# Editing a minibinder against a Burkholderia tail fiber assembly protein

The target is a tail fiber assembly protein from Burkholderia.

Target sequence: MFFDVTNWYWIVGGDESRVWSSRRARFVDVTDAEYLEWIEAGGASTKIDTIDSLGDTLYAQYPAGAPQTASVVRASRNSALAACDWIAIRQADAGTLSDAQWAAWRAYRQALRDIPQQASFPSEVVWPSPPAL

Starting binder: MSEALKEAKRLVREMVEELFEEAKGELTEKRIKRVKTLIKLAAGQLRMELGLTPKEFEELEKEGIEYFEELVEEYR

Co-folded model of the target and the binder:
Amino acid sequence: MFFDVTNWYWIVGGDESRVWSSRRARFVDVTDAEYLEWIEAGGASTKIDTIDSLGDTLYAQYPAGAPQTASVVRASRNSALAACDWIAIRQADAGTLSDAQWAAWRAYRQALRDIPQQASFPSEVVWPSPPAL
Amino acid sequence: MSEALKEAKRLVREMVEELFEEAKGELTEKRIKRVKTLIKLAAGQLRMELGLTPKEFEELEKEGIEYFEELVEEYR
Repeated sequence: MFFDVTNWYWIVGGDESRVWSSRRARFVDVTDAEYLEWIEAGGASTKIDTIDSLGDTLYAQYPAGAPQTASVVRASRNSALAACDWIAIRQADAGTLSDAQWAAWRAYRQALRDIPQQASFPSEVVWPSPPAL
Repeated sequence: MSEALKEAKRLVREMVEELFEEAKGELTEKRIKRVKTLIKLAAGQLRMELGLTPKEFEELEKEGIEYFEELVEEYR
């Protein structure tokens, strides 16, 4: 049987006043109606020692539900850079991008690399948009 | 021991063996901790599915964690 982390709840660091919801990607109070329905259906929150451990565990299985820790944000940033590595390889190999297109991709990739320098990192990251192909 | 707990223990041990096989190539402290979290998740899902009592759930979780630790020790 496969694990289902897409709609589960966690108690983090012994703080039993709230739980992390993977489906909603946020903490909710233990009086939350959806959480209480889940409890009545037989649910029992999983305890985990730190928000960083939860982030790493969920990112490996269900990135959309992971808390936005520094480690998770860096992993997402690295994934976005990897997803466009083909653009740099194509330009080096065939040179088919216009100067303007290449400049836009370089700016996008630089904005990705600069994410950890944002004042709101890691909790409220402004993600750059990739250029049109 | 209840029949539900017996079945849950069998299932969790099988899942632990699968998780260990996937992780044994890189048994870093971070990887081990992640697997232990997945074992706790699996125990919680089996509690819901099989209707385990709180005591049975605690025992199931311990069973899975201790079995994984045993596999890690034998491999090292």

Nothing here rests on binding measurements: every structure and every outcome is a computed prediction.

## Leu19→Val

The starting binder is the first baseline. Its Leu19, in helix 1, rests against the target's Phe3. What happens with a shorter valine?

Result: The edit is predicted to be tolerated, and the baseline stays. Valine only grazes Phe3, suggesting that this contact contributes little.

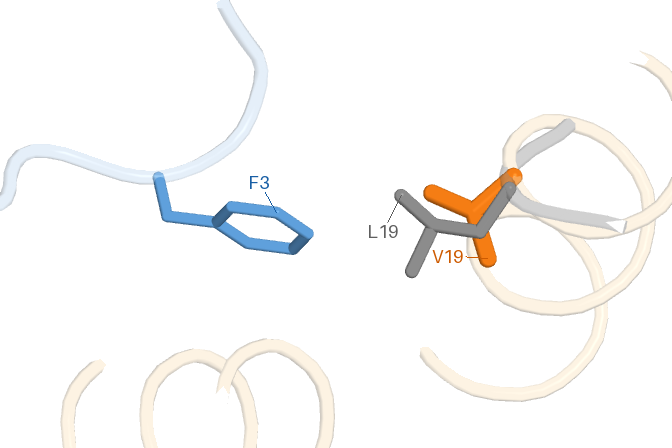
Leu19→Val near target Phe3, with the old side chain in gray, the new one in orange and the target's residues in blue. Each close-up shows one of several predicted models, with close polar atoms joined by dashes; the text counts only contacts that most of the models share.

## Leu41→Ile

Leu41, in binder helix 2, nestles against the target's Phe3, Val5 and Trp8. How does its isomer, isoleucine, compare?

Result: Predicted binding is far weaker, so leucine stays. The mutant cannot be placed reliably on the target. Isoleucine branches closer to the backbone, which may spoil the fit despite its similar hydrophobicity.

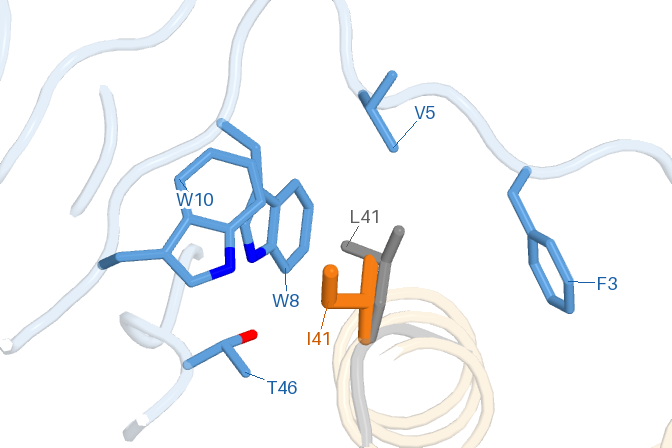
Leu41→Ile laid onto the baseline pose, with target Phe3, Val5, Trp8 and Trp10.

## Thr37→Leu

A turn earlier on helix 2, Thr37 touches the target's Ile48 and Thr57. What does a larger, nonpolar leucine do?

Result: This mutant is expected to be a much weaker binder and is dropped. Its binding arrangement is uncertain, but leucine may need more room than the site offers.

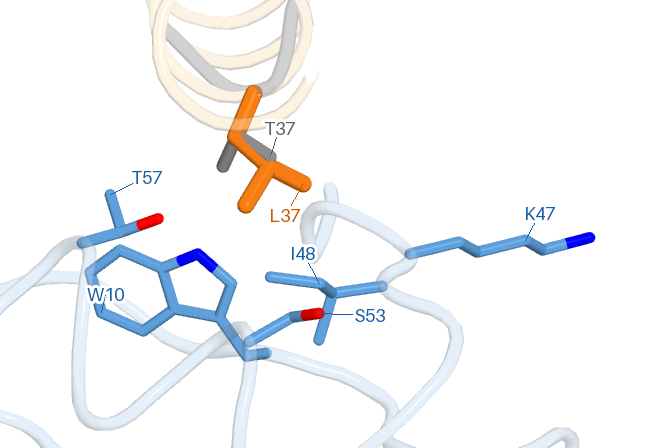
Thr37→Leu laid onto the baseline pose, with target Trp10, Ile48 and Thr57.

## Met48→Val

The binder's Met48, in helix 2, lies across target Trp8, Ala41, Gly42 and Gly43. Can valine take its place?

Result: The mutant is predicted to bind far more weakly, and methionine stays. No dependable pose emerges. A short, branched side chain probably cannot reach the surface that flexible methionine covers.

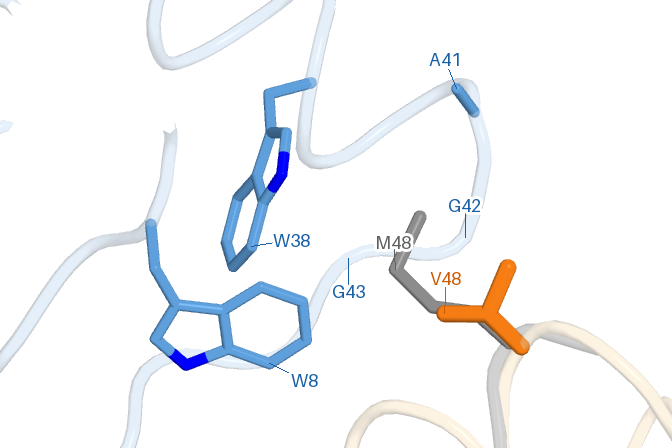
Met48→Val laid onto the baseline pose, with target Trp8, Trp38, Ala41, Gly42 and Gly43.

## Leu41→Phe

Binder Leu41 meets the target's Val5 and the rings of Phe3 and Trp8. Would a ring of its own suit these neighbours?

Result: Predicted binding is weaker, and the edit is set aside. The loss is smaller than with isoleucine, though the pose is again uncertain. Phenylalanine may be too bulky or too flat for this spot.

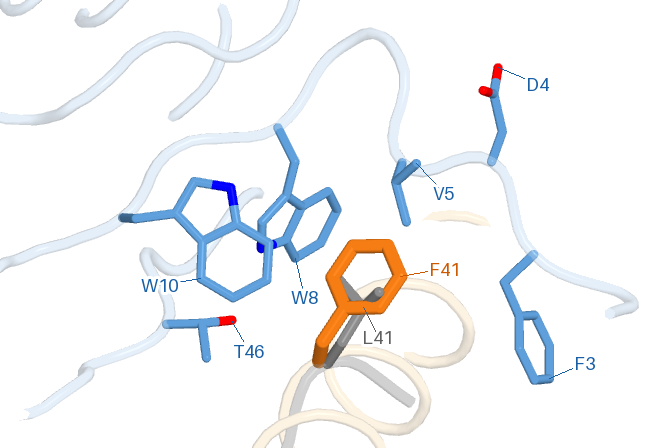
Leu41→Phe with target Phe3, Val5, Trp8 and Trp10.

## Leu38→Phe

Leu38, in binder helix 2, also leans on target Phe3. How does phenylalanine fare here?

Result: Predicted binding is about the same, so the baseline holds. The ring contacts target Thr57 and Gln61 in place of Phe3, while binder Thr37 picks up target Trp10. The gains and the loss may cancel.

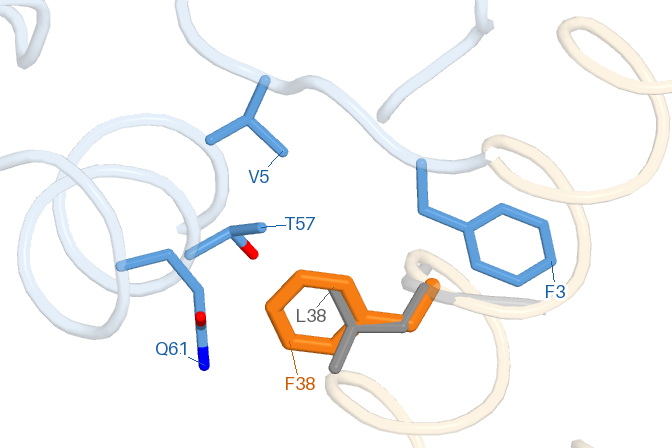
Leu38→Phe with target Phe3, Val5, Thr57 and Gln61.

## Lys30→Arg

Lys30, in binder helix 2, forms a salt bridge with target Asp56. Does it matter if arginine supplies the charge?

Result: The swap is predicted to be neutral and is not kept. Arginine preserves the bridge and adds a hydrogen bond to target Ser71, perhaps worth little because water competes for such bonds.

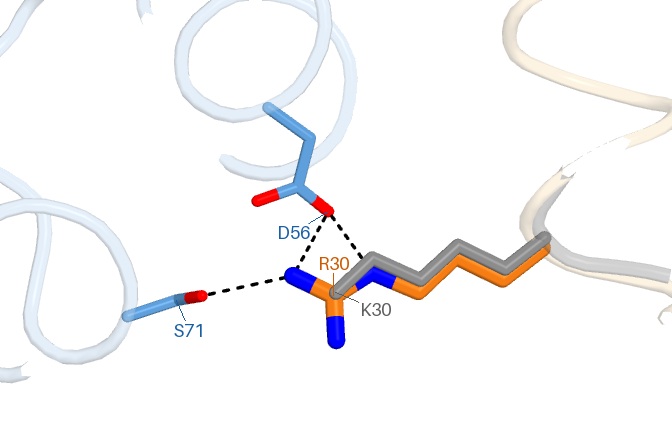
Lys30→Arg with target Asp56 and Ser71.

## Lys40→Arg

Lys40, in binder helix 2, only brushes the target's strand residues Thr46 and Lys47. What does the same swap do here?

Result: The mutant is predicted to bind far more tightly and becomes the baseline. Arg40 makes similarly faint contact. Elsewhere, binder Leu41 gains target Trp10, and binder Leu19 loses target Phe3. The binder may seat itself a little differently, but the contacts do not clearly explain so large a gain.

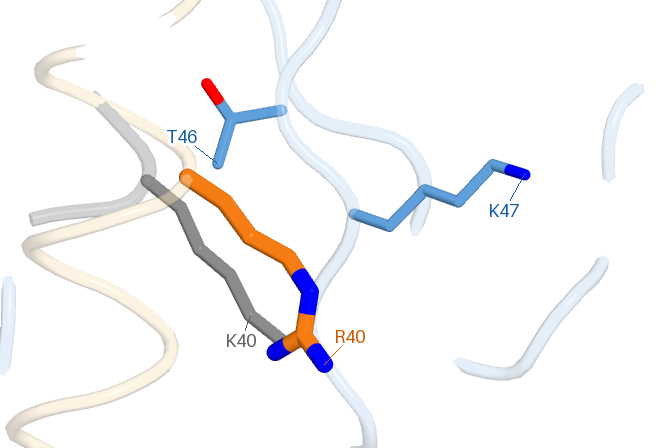
Lys40→Arg with target Thr46 and Lys47.

## Arg47→Ile

The binder's Arg47, in helix 2, lies against Ala44 in a target loop. Would a nonpolar isoleucine suit that contact?

Result: The edit is predicted to be severely damaging and is discarded. Ile47 merely skims target Gly42, and binder Met48 loses target Ala41. Arginine's reach, its charge or both may matter beside this loop.

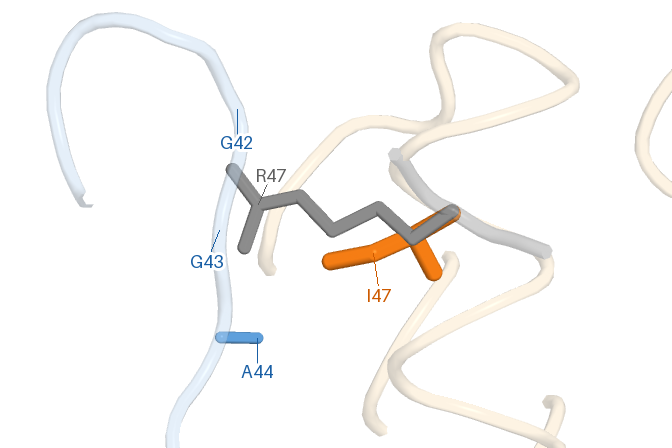
Arg47→Ile with target Gly42, Gly43 and Ala44.

## Arg34→Lys

Arg34, in binder helix 2, makes glancing contact with target Ala60. What changes with lysine?

Result: Predicted binding hardly moves, and arginine stays. Lysine finds no lasting partner on the target, so the original contact probably adds little.

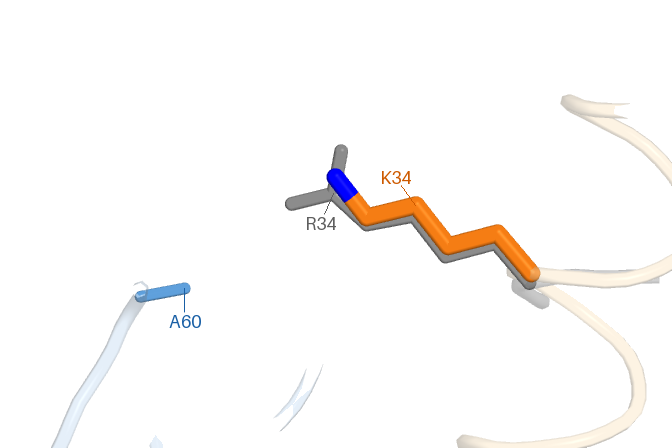
Arg34→Lys near target Ala60.

## Arg47→Lys

Binder Arg47 still rests on target Ala44. How does lysine, with the same charge on a smaller tip, perform there?

Result: This mutant is expected to be a stronger binder, and Lys47 joins Arg40 in the baseline. Lysine keeps the Ala44 contact and donates a hydrogen bond to the backbone of target Gly42, a plausible source of the gain.

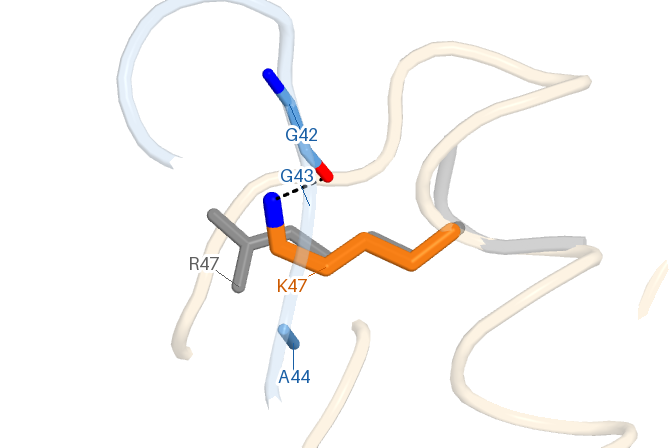
Arg47→Lys with target Gly42, Gly43 and Ala44.

## Lys47→Glu

The binder's Lys47 now bonds to the target's Gly42 backbone and touches Ala44. What if glutamate reverses its charge?

Result: Predicted binding is much weaker, so lysine remains. The modelled pose is unreliable. Charged glutamate cannot donate that hydrogen bond and may be repelled by the loop's carbonyl oxygens.

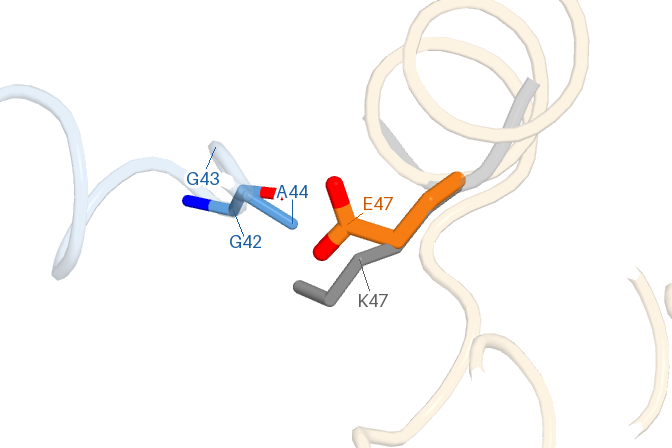
Lys47→Glu laid onto the baseline pose, with target Gly42, Gly43 and Ala44.

## Lys33→Asn

Lys33, in binder helix 2, makes a salt bridge to target Asp49. What happens with a short, neutral asparagine?

Result: The edit is predicted to be tolerated, leaving the baseline unchanged. Asn33 has no persistent target contact. The bridge may barely repay the cost of taking water away from its charges.

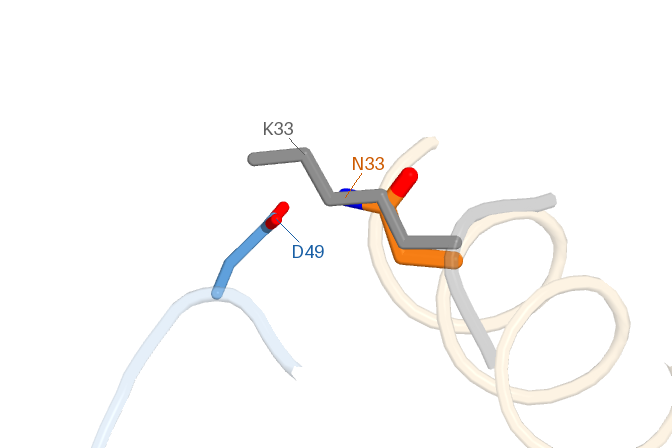
Lys33→Asn near target Asp49.

## Gly44→Ala

The binder's Gly44, in helix 2, lightly touches the target's Trp8 and Ala44. What does adding a methyl group do?

Result: The mutant is predicted to bind more weakly, and glycine stays. The new alanine and binder Met48 both gain contact with target Trp8, but binder Leu41 loses target Val5. The methyl may act as a wedge that disturbs more valuable packing.

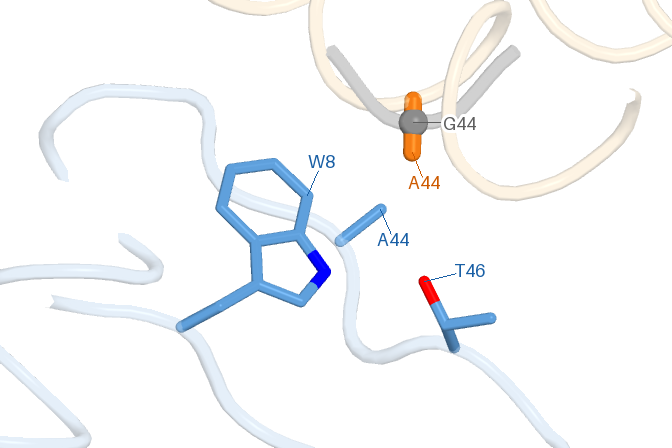
Binder Gly44→Ala with target Trp8, Ala44 and Thr46.

## Leu41→Gln

In this baseline, binder Leu41 contacts target Phe3, Val5, Trp8 and Trp10. Can glutamine, similar in size but polar, fill the role?

Result: The edit is predicted to be highly damaging and is rejected. No trustworthy pose is found. Burying an amide among nonpolar side chains would likely leave its hydrogen bonding unsatisfied.

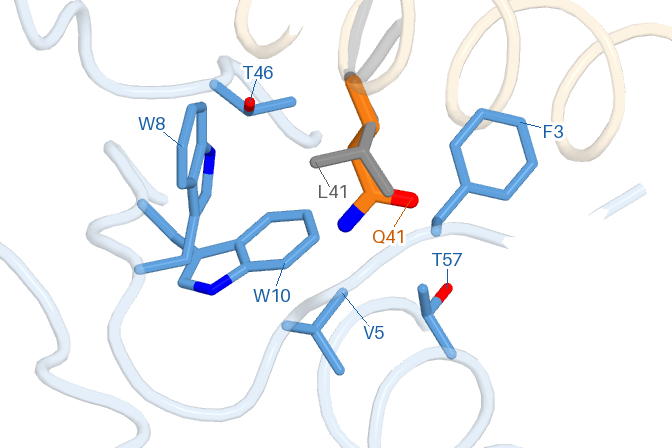
Leu41→Gln laid onto the baseline pose, with target Phe3, Val5, Trp8 and Trp10.

## Arg34→Lys, revisited

Binder Arg34 still just reaches target Ala60. Does lysine behave differently now that the baseline carries Lys47?

Result: Once more, predicted binding is essentially unchanged, and the edit is left out. Lys34 again makes no stable target contact, consistent with a peripheral position.

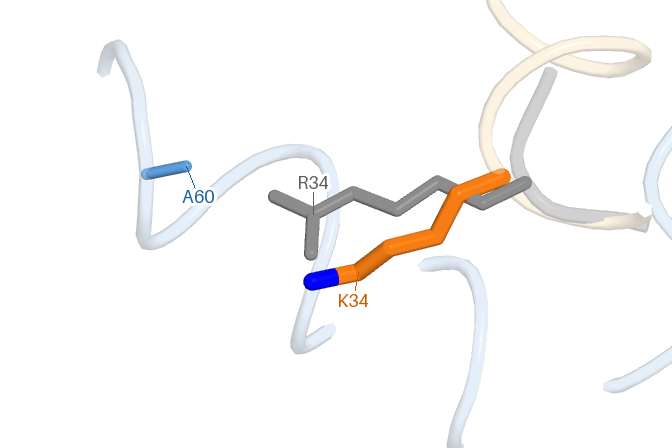
Arg34→Lys beside target Ala60.

## Leu11→Glu

Leu11, in binder helix 1, has no consistent contact with the target. What does a negative charge do there?

Result: Glutamate is predicted to be tolerated, and the baseline stands. It does not engage the target either, which probably explains the indifference.

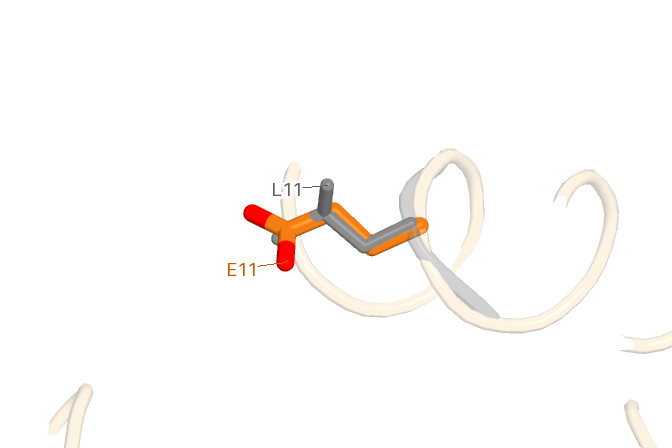
Leu11→Glu, with no target residue close enough to be drawn.

## The best design: Lys40→Arg + Arg47→Lys

The best design carries these two edits and is expected to be a far stronger binder than the start, with a confidently modelled interface.

Final sequence: MSEALKEAKRLVREMVEELFEEAKGELTEKRIKRVKTLIRLAAGQLKMELGLTPKEFEELEKEGIEYFEELVEEYR

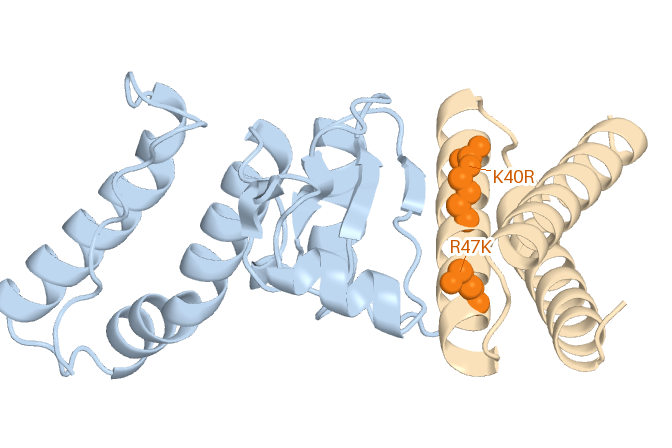
The final complex, with the target in pale blue, the binder in pale orange and the binder's Arg40 and Lys47 as orange spheres.

## What this target wants from a binder

The predictions favor a helix that fits closely against the target's Phe3, Val5, Trp8 and Trp10. Binder Leu41 is central, and both its shape and its hydrophobicity seem to count. Around it, the binder's Met15, Leu38 and Ala42 cover target Phe3, while its Gln45 packs against Phe3 and Trp8 and hydrogen bonds to the backbone of target Asp4.

Beside the target's Gly42 to Ala44 loop, long, flexible side chains fare best: methionine at binder position 48 for packing, and lysine at 47 for a backbone hydrogen bond. Phe57, from binder helix 3, also rests on target Ala44. Elsewhere on the binder, the predictions favor a compact threonine at 37, glycine at 44 and, for reasons the contacts leave unclear, arginine at 40.

The edits tried at binder positions 11, 19, 30, 33, 34 and 38 make little predicted difference, even when a salt bridge is lost. What the predictions argue against is isoleucine, phenylalanine or glutamine at 41, extra bulk at 37 or 44, shorter branched side chains at 47 or 48, and a negative charge at 47.